The target was the C-terminal domain of the sporulation initiation factor Spo0A from a Lachnospiraceae bacterium.

Target sequence, numbered from 1 along the chain: MTLEEVLMEVHYLKSYKGYPCLVSCVKRVVEDETRLCEIRKRVYLPVAEEQGIKLQNLEKNLRTVRDVFQMRGGIKMLEKHLGGKHEFFIYPRELIEALADCITNE

Starting nanobody, numbered the same way rather than by an antibody scheme: QVQLQESGGGLVQAGGSLRLSCAGSGRFSSILVMAWFRQAPGKEREFVSSISLKKGKTVYRDSVKGRFTIARDNAANAVYLQMNSLKPEDTAVYYCAAWRGTRDGIYWGQGTQVTVSS

Computed backbone of the complex, before any changes:
Amino acid sequence: MTLEEVLMEVHYLKSYKGYPCLVSCVKRVVEDETRLCEIRKRVYLPVAEEQGIKLQNLEKNLRTVRDVFQMRGGIKMLEKHLGGKHEFFIYPRELIEALADCITNE
Amino acid sequence: QVQLQESGGGLVQAGGSLRLSCAGSGRFSSILVMAWFRQAPGKEREFVSSISLKKGKTVYRDSVKGRFTIARDNAANAVYLQMNSLKPEDTAVYYCAAWRGTRDGIYWGQGTQVTVSS
Repeated sequence: MTLEEVLMEVHYLKSYKGYPCLVSCVKRVVEDETRLCEIRKRVYLPVAEEQGIKLQNLEKNLRTVRDVFQMRGGIKMLEKHLGGKHEFFIYPRELIEALADCITNE
Repeated sequence: QVQLQESGGGLVQAGGSLRLSCAGSGRFSSILVMAWFRQAPGKEREFVSSISLKKGKTVYRDSVKGRFTIARDNAANAVYLQMNSLKPEDTAVYYCAAWRGTRDGIYWGQGTQVTVSS
């Protein structure tokens, strides 16, 4: 399942502010999952620079995406893909990690 | 542009019930989803339940499924959370949220306290 397909199922549109932020973060984690260990330095800061926004605005956008994903039932979709575990995303990093795992394991 | 006001919180014994209300005012035409989140002292705010304003699809966190029911009144720009079989673990400040799809923004209420005594 592609990241676009996952986001379409929760009706998170390409025009939303968090869409490019999330996509870029997920791609960097797919490239190198050790980046999760220092996510602000190795993922968030480079993505913020790429998007031309401040780090704090990137993090705010990611919190919104995490909340919207939960509001739209996205946890249940990822739970099925992650072997049936039900997960709650307290932090945006947890959503990013789950999505990266989802699209890597298709 | 959107303001949310929660009400209906209070003190209740375990096993009891409360009904939370959230009234919205302002420009609601672009609001797609309304939701309840909660935050206990020293913890992060967590999702509780949501409802789509157009289709009425509901989402619940597993720990409240079967005990809580979310409902909408689109004419009143309002949502309700019926909370049954309350547990001390449900003690928190409950926040109403409204998601504006076109601007990808979330409006938050001020919160209402729910306290469940054992």

Structures came from modelling, and whether a substitution strengthened, weakened or preserved binding was likewise judged by computation, not measured.

The first round changed serine 50 to aspartate. It was predicted to be strongly harmful, and the starting design remained the best design so far. Ser50 sits in the second CDR loop, where its side chain made a hydrogen bond to the backbone of the target's Met71 and lay against that residue. The aspartate variant gave no binding arrangement that could be trusted, so its own contacts are unknown. A likely reason is that a negative charge suited this spot beside Met71 less well than a small neutral hydroxyl.

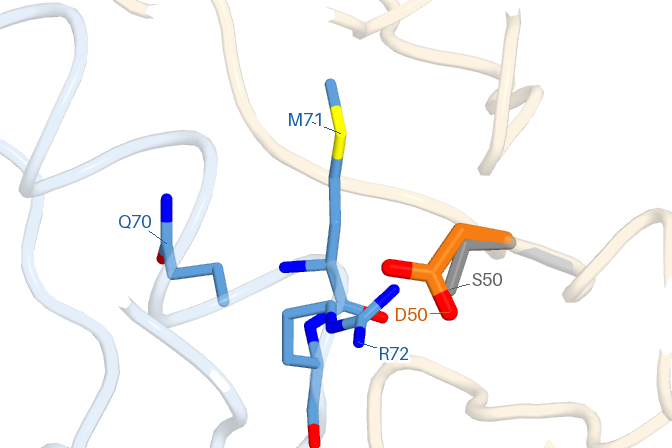
Serine 50 to aspartate, with the variant laid onto the earlier design's pose, near target residues Gln70, Met71 and Arg72; the old side chain is gray, the new one orange and the target's residues blue. The close-ups each come from a single predicted structure, whose polar contacts are dashed; some don't hold up in repeat predictions, and the text doesn't count them.

The second round took leucine 32 to glutamate. This substitution was predicted to be helpful, and it was carried forward. Residue 32 is in the first CDR loop, and the leucine had only grazed the target's Tyr16. In the new model Glu32 formed a salt bridge with the target's Arg72. There were losses elsewhere: the binder's Trp99 no longer packed on Arg72, and its Asp104 gave up both a hydrogen bond to the target's Tyr12 and its packing there. The pairing of opposite charges probably outweighed those losses.

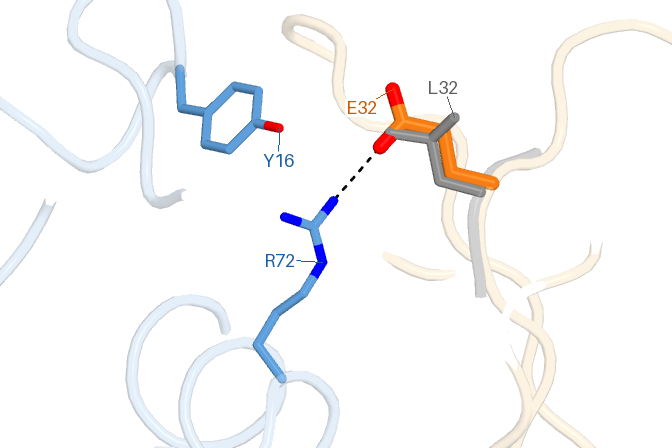
Leucine 32 to glutamate, shown with target residues Tyr16 and Arg72.

Round three returned to the second CDR loop with serine 50 to glycine. Predicted affinity decreased sharply, so the design with Glu32 was kept. Ser50 still had its hydrogen bond to the Met71 backbone and its contact with the Met71 side chain. Glycine has no side chain with which to make either one, which is the simplest explanation for the drop. The model offered no reliable interface for the variant, so what replaced those contacts cannot be said.

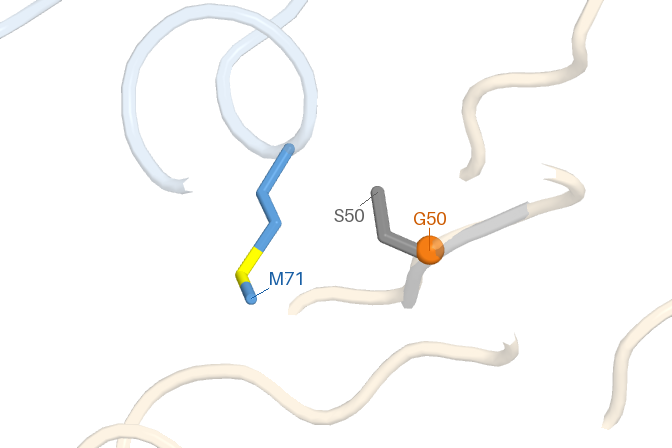
Serine 50 to glycine, with the variant laid onto the earlier design's pose, beside target residue Met71.

In the fourth round serine 50 became tyrosine. It was computed to be highly unfavorable, and the best design so far did not change. Tyrosine keeps a hydroxyl but adds a large aromatic ring at a place where a small side chain had been touching Met71 and bonding to its backbone. Size is therefore the likely problem, although the variant's interface was too uncertain to show where the ring would have gone.

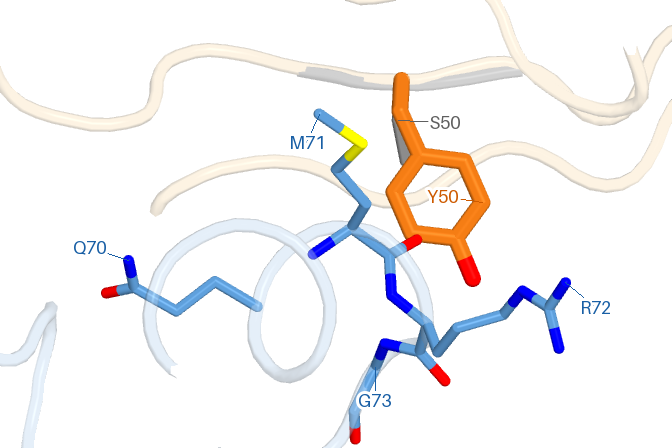
Serine 50 to tyrosine, with the variant laid onto the earlier design's pose, near target residues Gln70, Met71, Arg72 and Gly73.

Round five paired valine 33 to lysine with serine 50 to threonine. Together they were expected to hurt binding badly, and neither was kept. Val33, in the first CDR loop, had packed on the target's Met71, the same residue that Ser50 held by its backbone. The lysine put a positive charge where a greasy side chain had been, while threonine was a milder change that kept the hydroxyl and added a methyl group. The lysine looks like the more disruptive of the two on chemical grounds, but the round did not separate them, and no dependable interface was modelled.

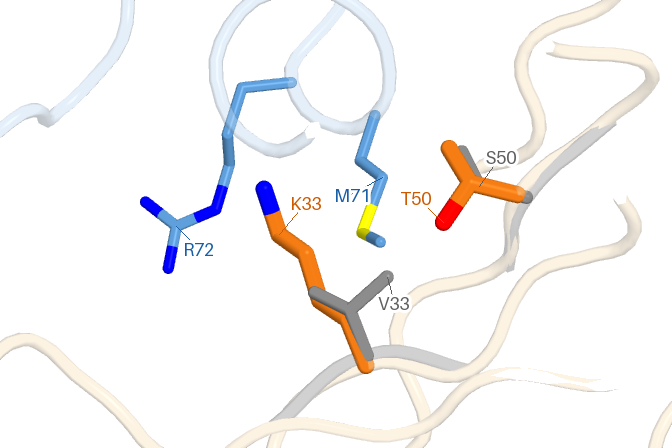
Valine 33 to lysine and serine 50 to threonine, with the variant laid onto the earlier design's pose, near target residues Met71 and Arg72.

Next came glycine 101 to phenylalanine, in the third CDR loop. The prediction was strongly harmful, leaving the best design so far in place. Gly101 had made only slight contact with the target's Tyr16, so no important contact of its own was at stake. The trouble may instead have been the bulk of the new ring in a place that had held no side chain at all. That remains a guess, since the variant's placement on the target was not reliable.

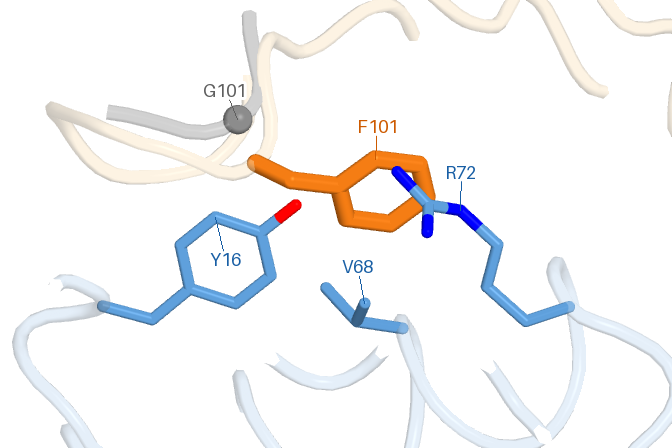
Glycine 101 to phenylalanine, with the variant laid onto the earlier design's pose, near target residues Tyr16, Val68 and Arg72.

The seventh round cut isoleucine 106 down to alanine. Predicted affinity decreased by a large margin, and Ile106 stayed. This residue, also in the third CDR loop, had packed against Thr64, Asp67 and Met71 on the target's helices. Alanine is still hydrophobic but much smaller, so it probably could not cover the same surface. Its actual contacts could not be read, because the model did not settle on a trustworthy interface.

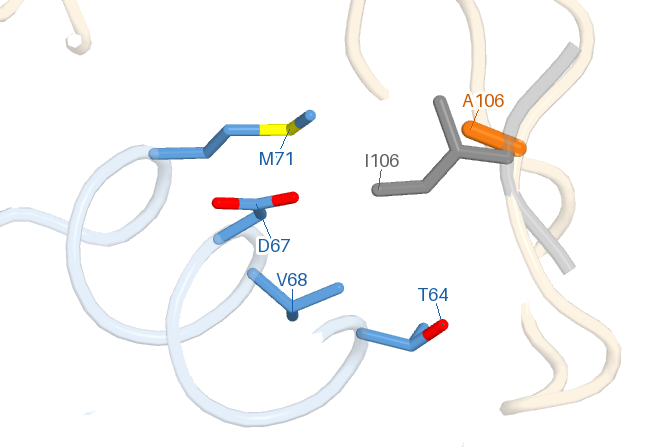
Isoleucine 106 to alanine, with the variant laid onto the earlier design's pose, near target residues Thr64, Asp67, Val68 and Met71.

Round eight tried isoleucine 106 to lysine. This too was computed to be very unfavorable, and the best design so far stood. Lysine is long enough to replace the lost bulk, and its positive charge might seem a match for the target's Asp67. The prediction gave no sign of such a benefit. Presumably the charge was a poor substitute for a hydrophobic side chain that also lay against Met71, though again there was no firm model of the variant to check.

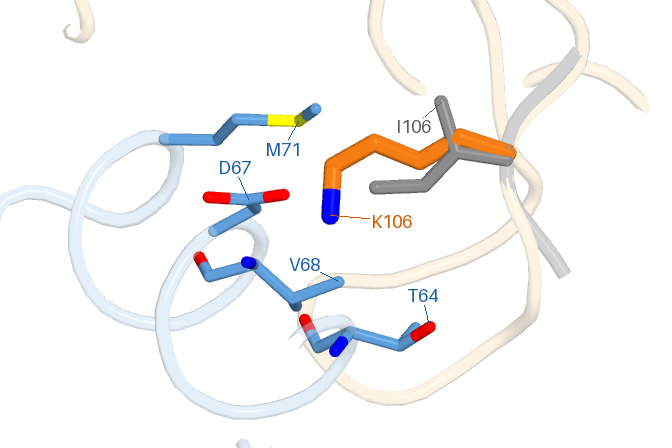
Isoleucine 106 to lysine, with the variant laid onto the earlier design's pose, near target residues Thr64, Asp67, Val68 and Met71.

In round nine, serine 50 to aspartate was combined with arginine 103 to histidine. The pair was predicted to be strongly harmful and was dropped. Arg103, in the third CDR loop, had only brushed the target's Lys17, whereas Ser50 held Met71 through both its hydrogen bond and its packing. The aspartate had already fared as badly by itself in the starting design, so it could account for the result here. What the histidine contributed cannot be told, and the variant's interface was left unresolved.

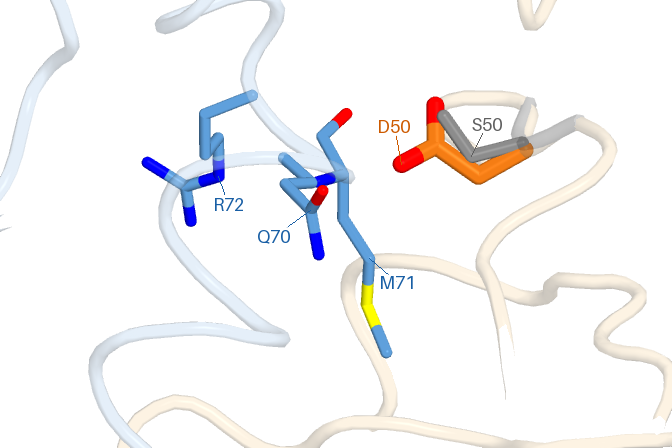
Serine 50 to aspartate, from the round that also changed arginine 103, with the variant laid onto the earlier design's pose, near target residues Gln70, Met71 and Arg72.

The tenth round joined alanine 97 to valine with isoleucine 106 to asparagine. Predicted affinity fell steeply, and the best design so far was unchanged. Ala97, in the third CDR loop, had touched Met71 only lightly, while Ile106 had packed on Thr64, Asp67 and Met71. Asparagine is polar and offers less hydrophobic surface than isoleucine, which may explain much of the loss. The part played by the slightly larger valine stayed open, as the two were not tested apart and the model was not dependable.

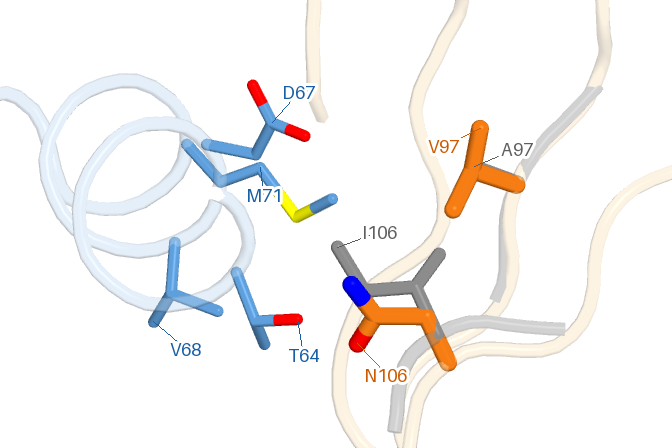
Isoleucine 106 to asparagine and alanine 97 to valine, with the variant laid onto the earlier design's pose, near target residues Thr64, Asp67, Val68 and Met71.

Round eleven revisited the third CDR loop with glycine 101 to threonine. It was expected to hurt a great deal, and the glycine was retained. Threonine is far smaller than phenylalanine and is polar, yet it met the same fate. Since Gly101 had no more than a light touch on Tyr16, its contacts do not explain the result. One inference that fits both variants is that this position tolerates no added side chain, but the uncertain model could not confirm it.

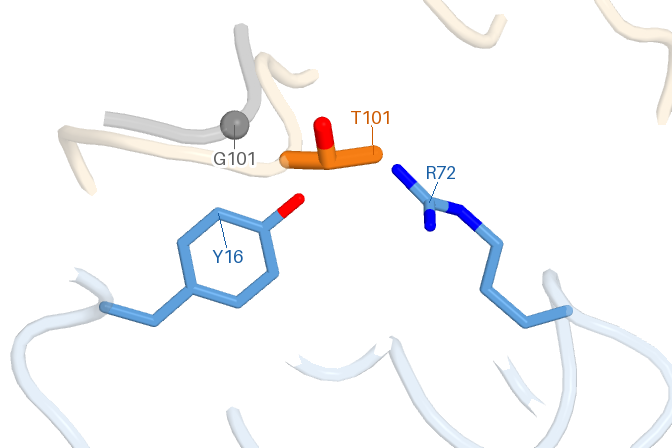
Glycine 101 to threonine, with the variant laid onto the earlier design's pose, near target residues Tyr16 and Arg72.

Round twelve brought serine 50 to aspartate together with threonine 102 to aspartate. The combination was computed to be severely unfavorable and went no further. Thr102, in the third CDR loop, had no lasting contact with the target, so little was visibly lost there. Ser50 was again the residue with clear contacts at stake, to the backbone and side chain of Met71. The aspartate at 50 may be enough to explain the outcome, but the effect of the one at 102 was not isolated, and no convincing interface emerged.

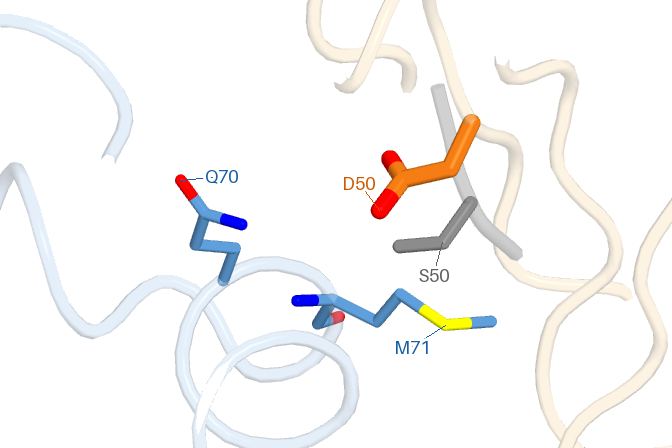
Serine 50 to aspartate, from the round that also changed threonine 102, near target residues Gln70 and Met71.

In round thirteen, serine 52 to aspartate was made along with tryptophan 99 to tyrosine. The pair was predicted to be helpful, and both substitutions were carried forward. Residue 52, in the second CDR loop, had no steady contact with the target before or after the change. At position 99, in the third loop, tyrosine kept the tryptophan's packing on the target's Tyr16 and Val68. The contacts therefore do not explain the gain. They show only that the smaller aromatic ring could hold the same two neighbors, and the credit cannot be divided between the two substitutions.

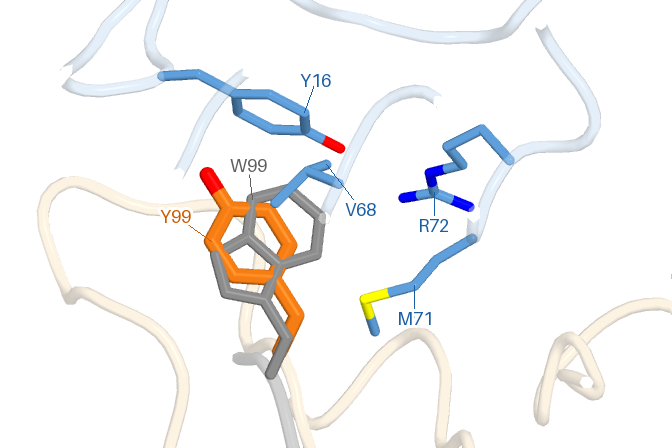
Tryptophan 99 to tyrosine, from the round that also changed serine 52, near target residues Tyr16, Val68, Met71 and Arg72.

The fourteenth round combined serine 50 to glycine with valine 59 to leucine. It was predicted to be strongly harmful, so the best design so far kept both original residues. Val59, in the second CDR loop, had packed on the target's Gly73, and Ser50 had its usual hold on Met71. Glycine at 50 had already done as poorly alone, and its missing side chain could be the cause here as well. Whether the longer leucine at 59 helped or hurt was hidden, with no reliable contacts to consult.

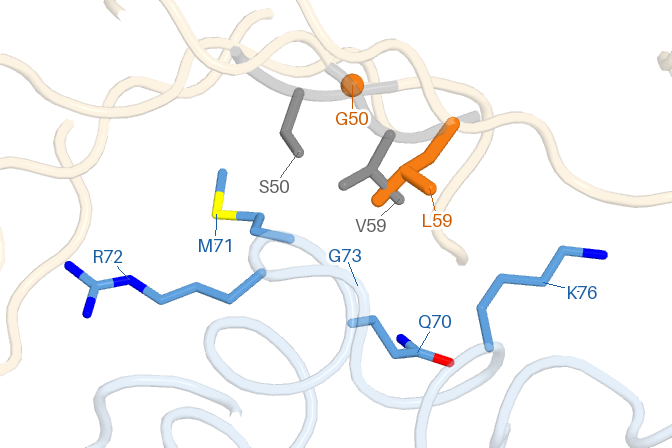
Valine 59 to leucine and serine 50 to glycine, near target residues Gln70, Met71, Arg72, Gly73 and Lys76.

Round fifteen changed valine 33 to leucine. Predicted affinity increased, and the leucine joined the best design so far. Val33 had packed on Met71 alone. Leu33 kept that contact and also packed on the target's Arg72. The slightly larger side chain, still hydrophobic, probably covered more of this patch without bringing in a charge or a polar group.

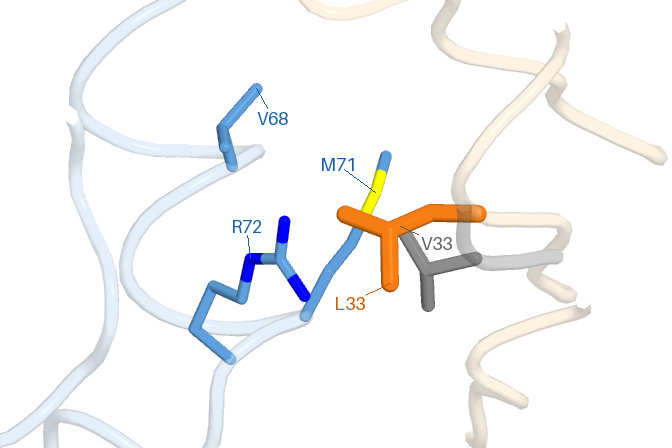
Valine 33 to leucine, shown with target residues Val68, Met71 and Arg72.

The sixteenth round replaced glutamate 32 with tryptophan. This was expected to hurt binding greatly, and Glu32 was kept. By this point the glutamate had both a hydrogen bond to Tyr16 and its salt bridge with Arg72. Trp32 still packed on Arg72, but neither of those polar contacts remained, and the binder's Ile106 lost its packing on Met71. A large neutral ring evidently could not replace the negative charge beside the arginine, which is the likeliest reason for the drop.

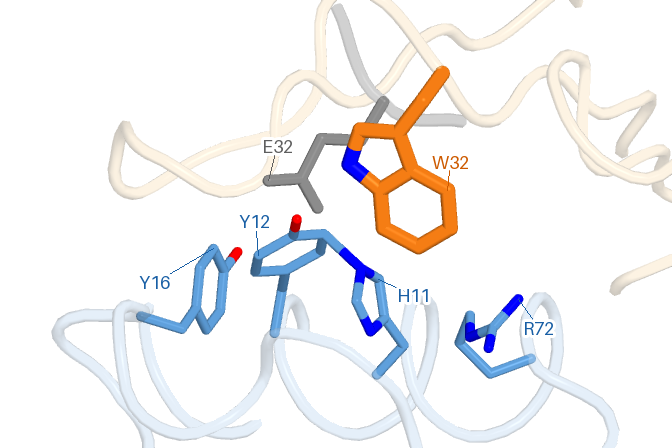
Glutamate 32 to tryptophan, near target residues His11, Tyr12, Tyr16 and Arg72.

The seventeenth round made tyrosine 99 into phenylalanine. It was predicted to be harmless, with affinity about the same, so the best design so far kept its tyrosine. Phe99 still packed on Tyr16 and Val68 and added a contact with the target's Thr64. Against that, Asp52 lost a salt bridge with Arg72, and Ile106 lost its packing on Val68. These gains and losses may have roughly cancelled. The two residues differ only by a hydroxyl, which seems to have mattered little here.

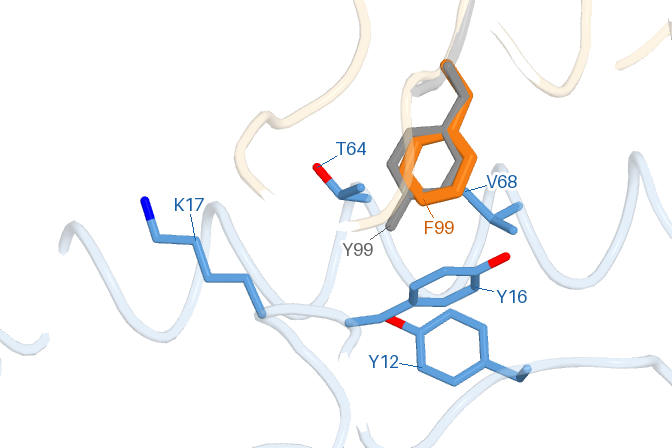
Tyrosine 99 to phenylalanine, near target residues Tyr12, Tyr16, Lys17, Thr64 and Val68.

That was the last round. The overall best was the design from round fifteen, carrying Glu32, Leu33, Asp52 and Tyr99, and it was predicted to bind far better than the starting nanobody.

Final design: QVQLQESGGGLVQAGGSLRLSCAGSGRFSSIELMAWFRQAPGKEREFVSSIDLKKGKTVYRDSVKGRFTIARDNAANAVYLQMNSLKPEDTAVYYCAAYRGTRDGIYWGQGTQVTVSS

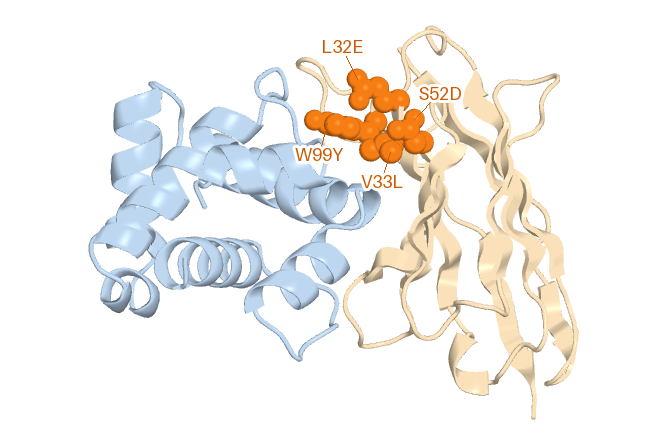
The whole final complex, with the target in pale blue, the binder in pale orange and the side chains that differ from the start as orange spheres.

Taken together, the predictions favor a binder that centers on the target's Met71 and Arg72. Position 50 calls for a small, neutral side chain with a hydroxyl: serine bonded to the Met71 backbone, while aspartate, glycine and tyrosine each failed badly alone. Threonine was tried only beside a lysine at 33, so it remains unsettled. Position 106 wants a bulky hydrophobic residue against Thr64, Asp67 and Met71; alanine and lysine were both poor, as was asparagine in a pair. Position 33 also favors a hydrophobic side chain, with leucine ahead of valine.

Near Arg72, a negative charge is the better choice at position 32, where glutamate was favored over both leucine and tryptophan. Asp52 also formed a salt bridge with Arg72 in the final model, but its benefit was never separated from that of Tyr99. Position 99 suits an aromatic ring against Tyr16 and Val68, and tyrosine and phenylalanine looked equivalent. Glycine is best left alone at 101, since both replacements were strongly harmful for reasons the contacts do not reveal. The main things to avoid are charge or bulk at 50, lost hydrophobic surface at 106 and any side chain at 101. The effects of changes at 59, 97, 102 and 103 remain open, because each was tried only in company.